# Side-chain swaps in a nanobody against an RNA-binding S4 domain protein

The target was an RNA-binding S4 domain-containing protein, possibly just one domain of it. The site was a patch of strands and adjoining loops, where hydrophobic side chains lay among acidic and basic ones.

Target sequence: MTANEGSVRVDSWIWSVRLTKTRSQAATAVRGGHVKVNGERVKAAHALRVGDEVRLRHGGRERIVIVKRLIRKRVGAPVAVECYADHSPPPPPPVEVPVVARRERGAGRPTKRERRELDRLRGGR

Starting nanobody: DVQLQASGGGSVQAGGSLRLSCVASQNAFRTKFSGWYRQVPGSQRERVALIISGELHYAGSVEGRFTISRDNAKNSIYLQMNNLKPEDSAVYYCRAGYGRMYWGQGTQVTVSS

Here is the predicted structure of the unmutated complex.
């Protein structure tokens, strides 16, 4: 049992896994009733646990995620997606936007530093 | 609505084994989340064993002794509990869902010294 599992505020976690661009946006979403944890509105300081369902309405999209890793620092996108299971509805189709360049999936792999930080936060030693 | 039915609890002596079952009325366990929690009176429900996107997550106090499994054909999850200790005594609840999360009614496990 992880007796020293730290408290991770829901607003901090939402920002840390990049579901919002800024921490202020995350806090505003929680206070505005746009975030539910396990189906209930919560305070911004609400402590998350692994297995909690976080539902967020932000940026014209609803995100529904299950917490896999509790992290306290914002990480890069490849690392962030490993911290939750995504149950979200598909995003709406993009409005016609010219494709400027073709990119392969996998661009932006976690750096060596980001990988070490994720491992530390998981307690995987 | 999905209904979860937990069963398999009972009284055993320390060192014994029990197998809990949770049957869903619909396809609740094909989701990315299911698992077992337990609660001692006066405390919050605590995580015991979860399946999150195919990853198994166990509380440290039960790792190596408990095994969660899933049978999608039977709409069921199970918790095999070996080498039970008195501190494992609690009401055990199953949980599952997609978009909407459901709880079972709980089954009592009592482990005597």

Residues are numbered sequentially along each chain, without an antibody numbering scheme. Nothing here was measured: the structures were computed, and every verdict on binding was inferred from them.

The target's strands supplied Gly51, Glu53, Arg55 and Ile66, and its loops supplied Glu5, Asn38, Val50, Lys68, Arg69 and His87. Each variant was compared with the parent, meaning the best design up to that point, initially the starting nanobody.

## p.Phe33Tyr

This CDR1 swap came out behind in the prediction. The parent's Phe33 packed against target Gly51 and Ile66, while the variant had no reliable pose. Tyrosine adds only a hydroxyl, so the spot may have lacked room or a partner for a polar tip.

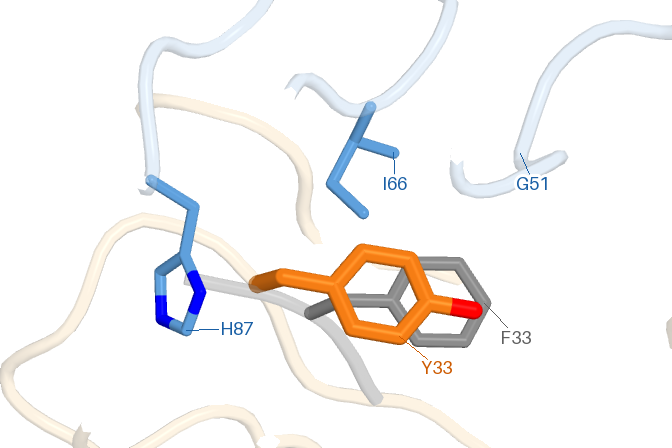
The p.Phe33Tyr swap near target Gly51, Ile66 and His87, with the old side chain gray, the new one orange and target residues blue. The close-ups each come from a single predicted structure, whose polar contacts are dashed; only those that persist from model to model count as bonds in the text.

## p.Leu50Ile and p.Glu55Asp

Predicted binding was much weaker with these two CDR2 swaps. In the parent, Leu50 rested on target Val50, and Glu55 formed salt bridges with target Lys68 and Arg69. Isoleucine branches closer to the backbone and aspartate has less reach, so either could have spoiled the fit. The variant could not be placed with confidence.

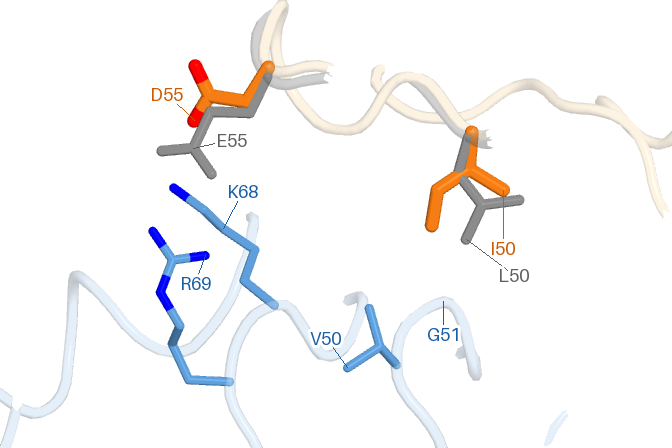
The p.Leu50Ile and p.Glu55Asp swaps laid onto the parent's pose, beside target Val50, Gly51, Lys68 and Arg69.

## p.Phe33Ile and p.Leu50Lys

The modelled interface deteriorated sharply, leaving no dependable pose. One swap removed the CDR1 ring from target Gly51 and Ile66, and the other put a charge where CDR2 had met target Val50. Both plausibly disturbed hydrophobic packing, but their effects could not be separated.

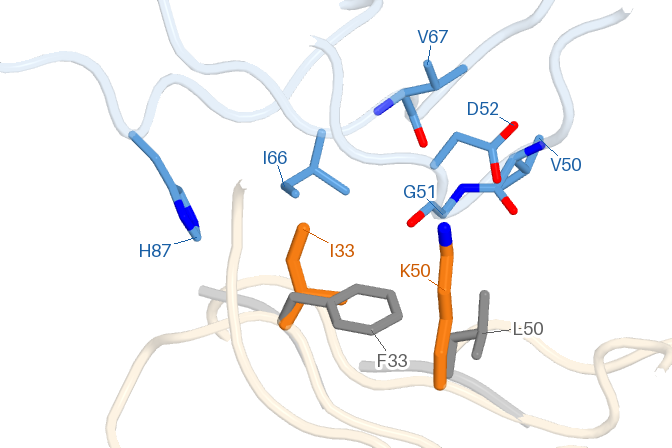
The p.Phe33Ile and p.Leu50Lys swaps on the parent's pose, with target Val50, Gly51, Ile66 and His87.

## p.Tyr98Ser

This CDR3 variant fell far behind in the prediction, and its placement was uncertain. Tyr98 had only grazed target His87, which hardly explained so large a loss. Its ring may have supported the loop's shape.

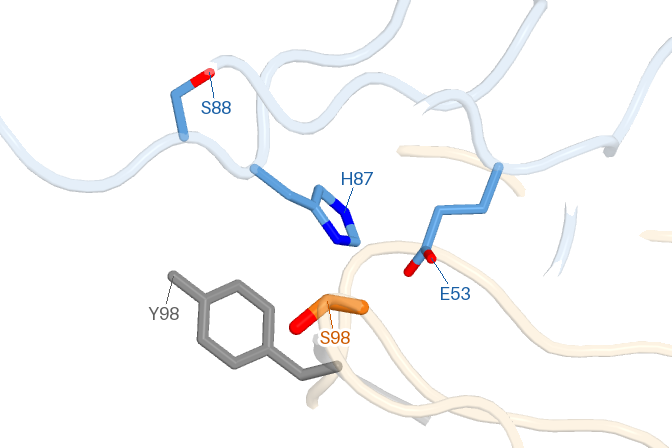
The p.Tyr98Ser swap overlaid on the parent's pose near target Glu53, His87 and Ser88.

## p.Met101His

Histidine at this CDR3 position made predicted binding much weaker. Met101 had lain against target Glu53, and no convincing pose emerged without it. A flexible methionine can mould itself to a neighbour in ways a rigid, polar ring perhaps could not.

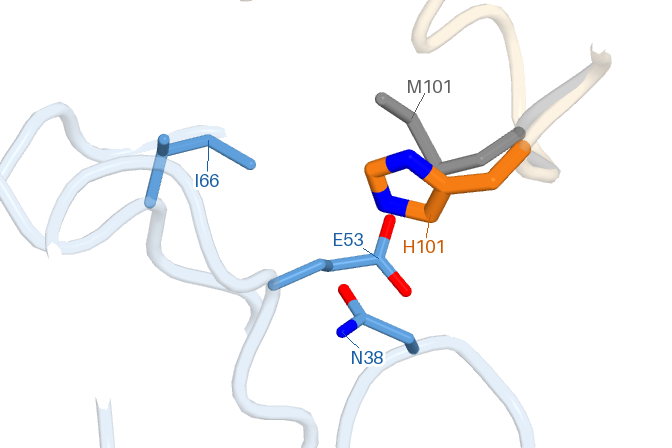
The p.Met101His swap on the parent's pose, alongside target Asn38, Glu53 and Ile66.

## p.Leu50Tyr

With tyrosine here, the modelled interface deteriorated badly. The parent's Leu50 had packed on target Val50, but the variant found no trustworthy arrangement. The larger ring may have been hard to accommodate at this CDR2 position.

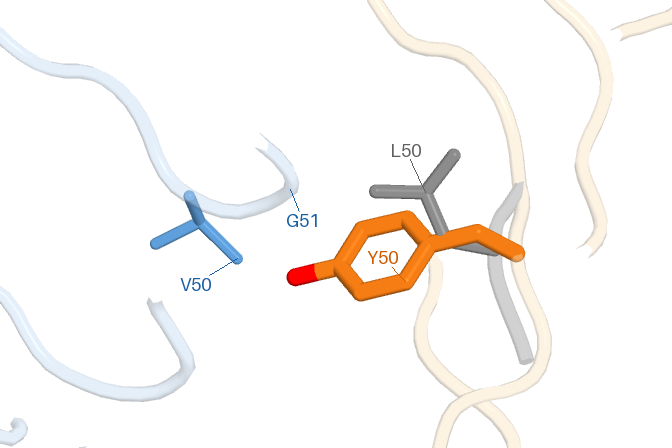
The p.Leu50Tyr swap laid onto the parent's pose by target Val50 and Gly51.

## p.Arg95Ser

The prediction put this variant far behind. From the base of CDR3, Arg95 had hydrogen-bonded to target Asn38 and the backbone of target Gly51. Serine was probably too short to reach either, and the pose became uncertain.

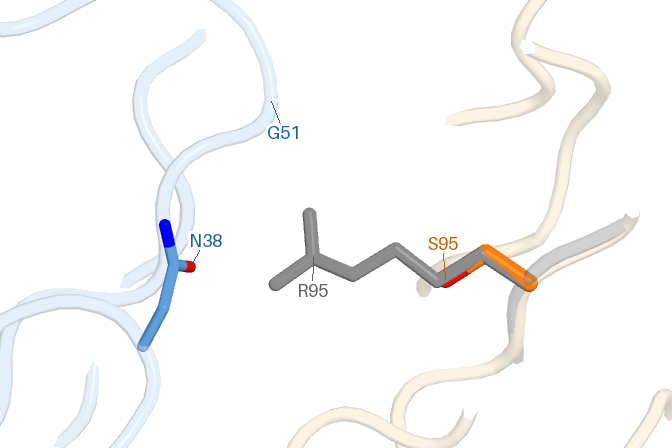
The p.Arg95Ser swap on the parent's pose, with target Asn38 and Gly51.

## p.Glu55Asp

On its own, this swap weakened predicted binding and gave no reliable pose. Aspartate kept the negative charge that had paired with target Lys68 and Arg69 but held it one carbon closer to the backbone, suggesting that reach mattered. The loss was smaller than when p.Leu50Ile accompanied it, so the isoleucine had probably added a cost.

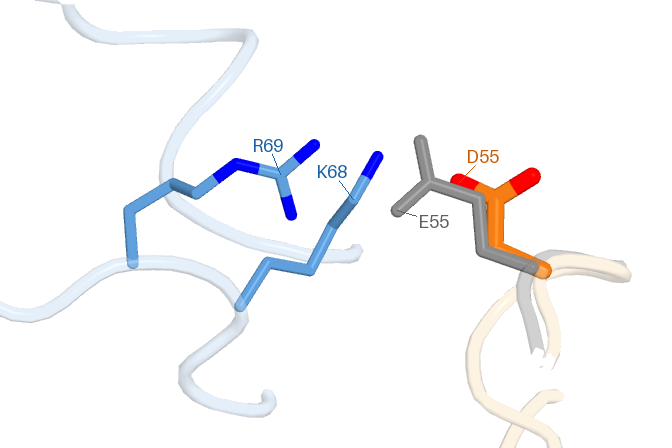
The p.Glu55Asp swap overlaid on the parent's pose beside target Lys68 and Arg69.

## p.Glu55Thr

Threonine came out far behind in the prediction, again without a settled pose. Short and neutral, it could not replace the salt bridges from Glu55 to target Lys68 and Arg69. Read alongside the milder aspartate result, this suggested that both charge and length counted.

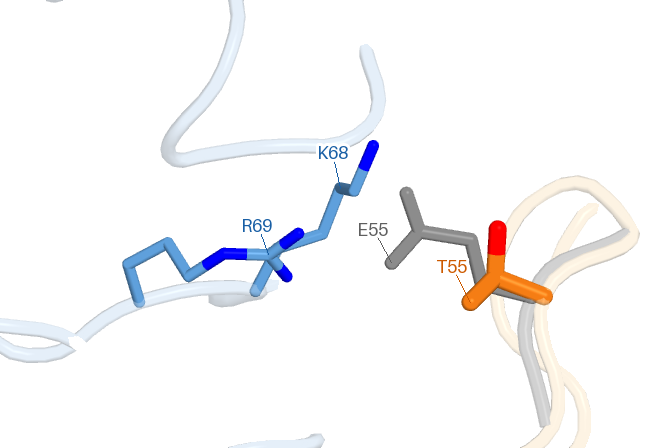
The p.Glu55Thr swap on the parent's pose, facing target Lys68 and Arg69.

## p.Ala59Phe

The modelled interface improved with this CDR2 swap, and the variant became the parent. Ala59 had made no lasting contact, whereas Phe59 packed on target Val50. Binder Leu50 gave up its own packing there, so the ring appeared to take over the job, perhaps covering the hydrophobic valine more effectively.

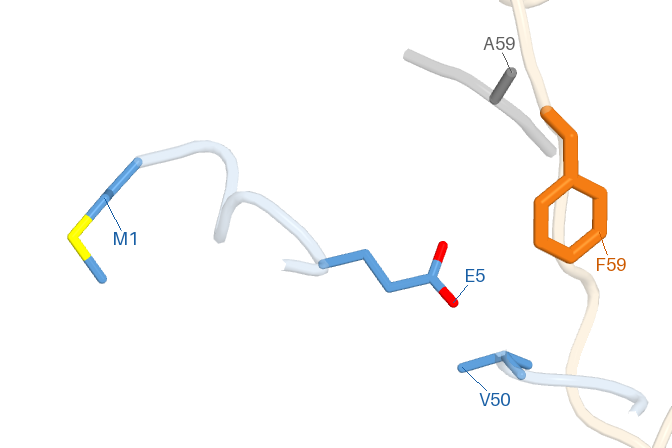
The p.Ala59Phe swap with target Met1, Glu5 and Val50.

## p.Phe33Pro and p.Gly99Val

Predicted binding dropped steeply for this pair, and no credible pose remained. In the new parent, Phe33 still sat on target Gly51 and Ile66, while Gly99 in CDR3 only brushed target His87. Proline removed the aromatic ring and constrained the backbone, and valine added bulk where glycine had allowed flexibility. Either could have been responsible.

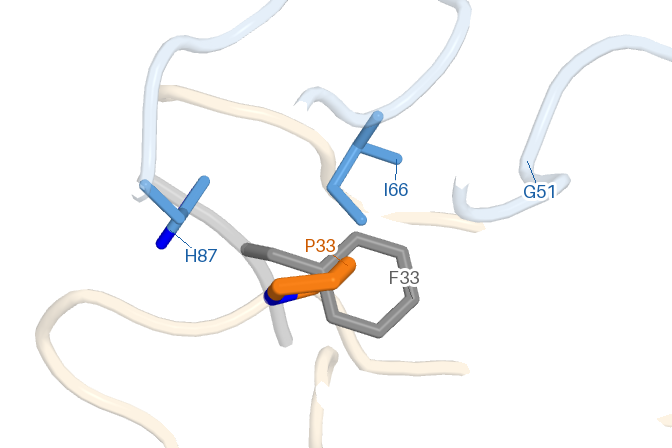
The p.Phe33Pro swap near target Gly51, Ile66 and His87.

## p.Phe59Arg

Arginine left the design far behind in the prediction. Where Phe59 had covered target Val50, Arg59 lay against target Glu5. Binder Leu50 returned to Val50, and the backbone of binder Gly60 hydrogen-bonded to Glu5. Those gains apparently did not make up for losing an aromatic ring on the valine.

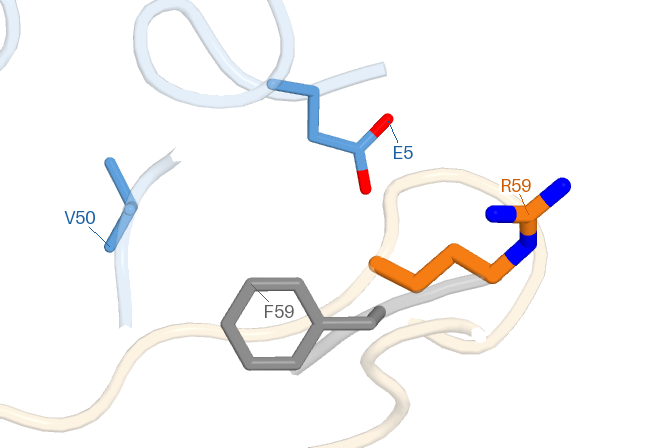
The p.Phe59Arg swap beside target Glu5 and Val50.

## p.Leu50Tyr with Phe59 present

On this parent too, the swap made predicted binding much weaker and the pose unreliable. Leu50 by now made only glancing contact with target Val50 and Gly51, so lost packing was an unlikely explanation by itself. With the isoleucine result, this hinted that the position needed leucine's particular shape.

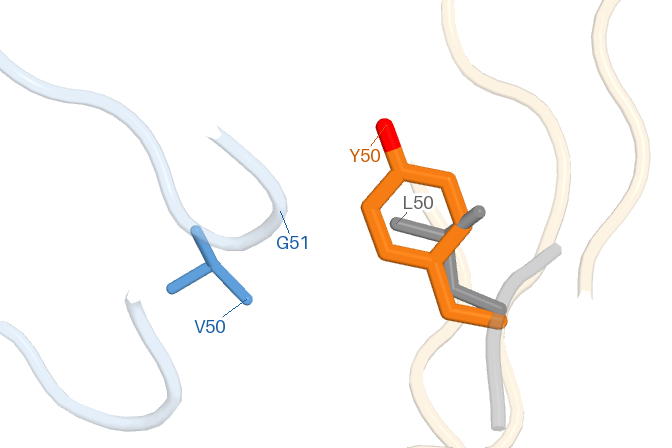
The p.Leu50Tyr swap laid onto the Phe59 parent's pose, near target Val50 and Gly51.

## p.Arg30Ser and p.Gly97Asp

Together these swaps came out far ahead in the prediction, and both were carried forward. Position 30 in CDR1 had no steady target contact before or after. In CDR3, Gly97 had skimmed target His87, whereas Asp97 sat close to the like-charged target Glu53, normally an unfavourable arrangement.

Elsewhere, the backbone of binder Gly99 gained a hydrogen bond to target Arg55, and binder Met101 packed on target Asn38. CDR3 may have settled differently, but the swapped residues' own contacts did not explain the gain, and neither swap could be credited alone.

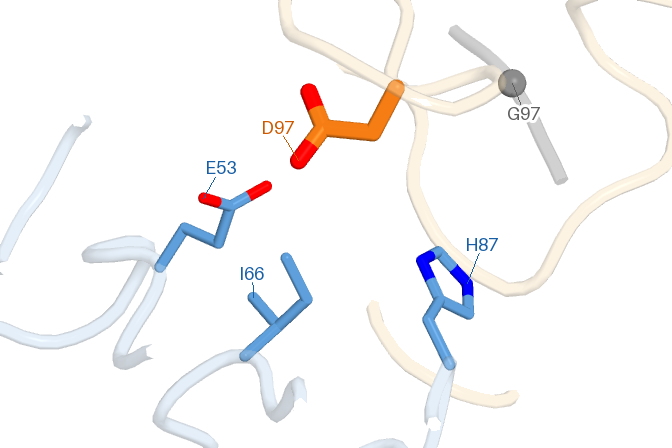
The p.Gly97Asp swap with target Glu53, Ile66 and His87.

## p.Asp97His

Predicted binding grew stronger, making this variant the parent. In place of an acid crowding target Glu53, His97 hydrogen-bonded to target Glu53 and His87 and packed against both, as well as target Ile66. Histidine offers polar nitrogens on a flat ring, which probably suited this mixed surface while relieving the repulsion.

Binder Phe33 also regained its packing on target Gly51. Binder Arg95 lost its hydrogen bond to the Gly51 backbone and binder Met101 left target Asn38, losses that were apparently affordable.

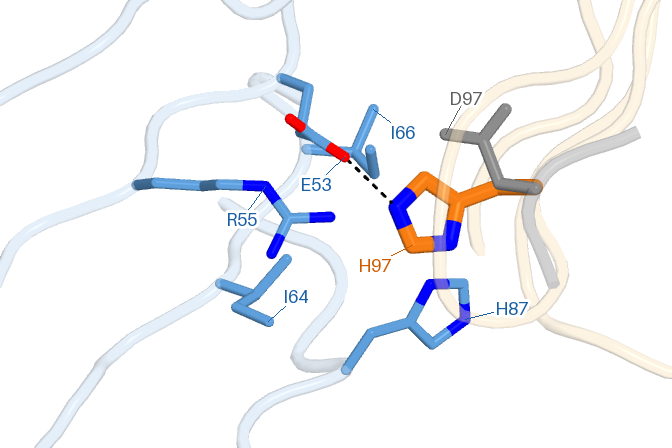
The p.Asp97His swap among target Glu53, Arg55, Ile64, Ile66 and His87.

## p.Phe33Leu

Leucine caused a large deterioration in the modelled interface. Phe33 had spanned target Gly51 and Ile66, but Leu33 kept only Ile66, which binder Ile52 now also packed against. Hydrogen bonds to target His87 from binder His97 and the binder Lys32 backbone disappeared, as did the packing of binder Met101 on target Glu53.

Hydrophobicity alone was thus insufficient. Since tyrosine had also lost ground, the exact shape of the phenyl ring probably helped seat the neighbouring loops.

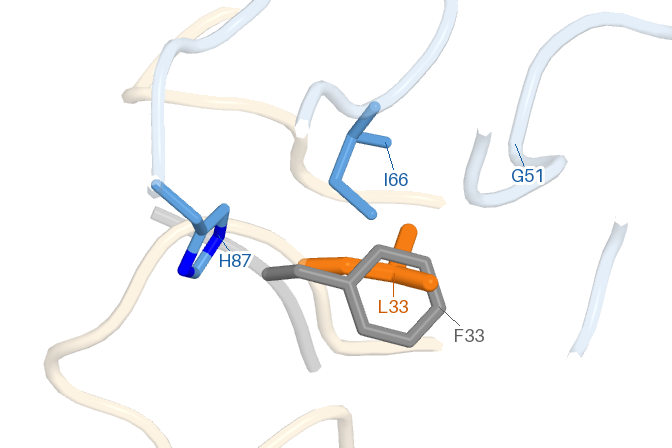
The p.Phe33Leu swap against target Gly51, Ile66 and His87.

## p.Phe59Trp

Predicted binding was essentially unchanged, so the parent stayed. Trp59 preserved the packing of Phe59 on target Val50 and added a hydrogen bond to target Glu5. That bond brought no clear benefit, possibly because it competed with water. Either ring seemed able to cover the valine.

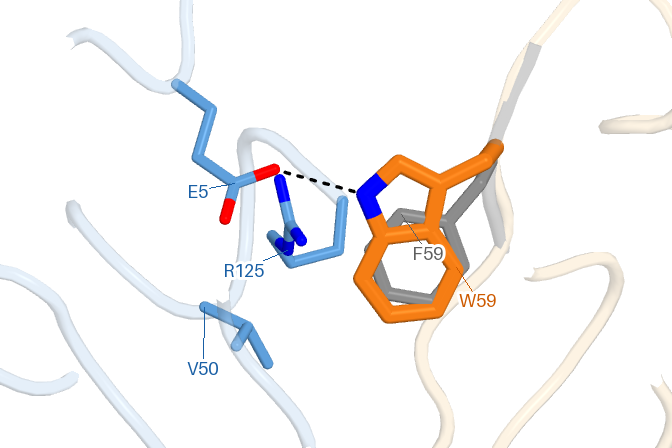
The p.Phe59Trp swap with the parent laid onto the variant's pose, near target Glu5, Val50 and Arg125.

## The resulting design

The best design carried p.Arg30Ser, p.Ala59Phe and p.Gly97His, the last reached by way of aspartate. It came out far ahead of the starting nanobody in the prediction, with a confidently modelled interface.

Final sequence: DVQLQASGGGSVQAGGSLRLSCVASQNAFSTKFSGWYRQVPGSQRERVALIISGELHYFGSVEGRFTISRDNAKNSIYLQMNNLKPEDSAVYYCRAHYGRMYWGQGTQVTVSS

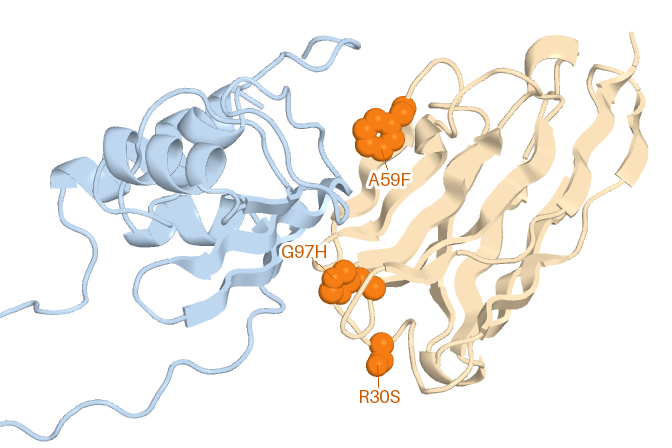
The whole final complex, with the target pale blue, the binder pale orange and side chains that differ from the start as orange spheres.

## What this target wanted from a binder

The predictions favored aromatic cover for the target's hydrophobic spots: phenylalanine at binder position 33 over target Gly51 and Ile66, and phenylalanine or tryptophan at 59 over target Val50. At 97 they favored histidine, which combined packing with hydrogen bonds to target Glu53 and His87. At 55 they preferred the charge and reach of glutamate, which in the final model formed a salt bridge with target Arg69 and packed on Lys68.

Around these, binder Lys32 met target Ala85 and His87, binder Ile52 lay on target Lys68, and binder His57 on target Val50. In CDR3, the Gly99 backbone bonded to target Arg55, and Met101 rested on target Glu53. Framework Arg47 formed a salt bridge with target Glu5 and a hydrogen bond to the Val50 backbone, despite lying against the like-charged target Arg49. Ser30 was retained, though its own contribution was never isolated.

The predictions argued against even conservative swaps at binder position 33, a shorter or neutral side chain at 55, arginine at 59, tyrosine at 50, serine at 95 or 98, and histidine at 101. Leu50 and Tyr98 were sensitive to swaps even when they scarcely touched the target, so slight contact did not mean a position was free to change.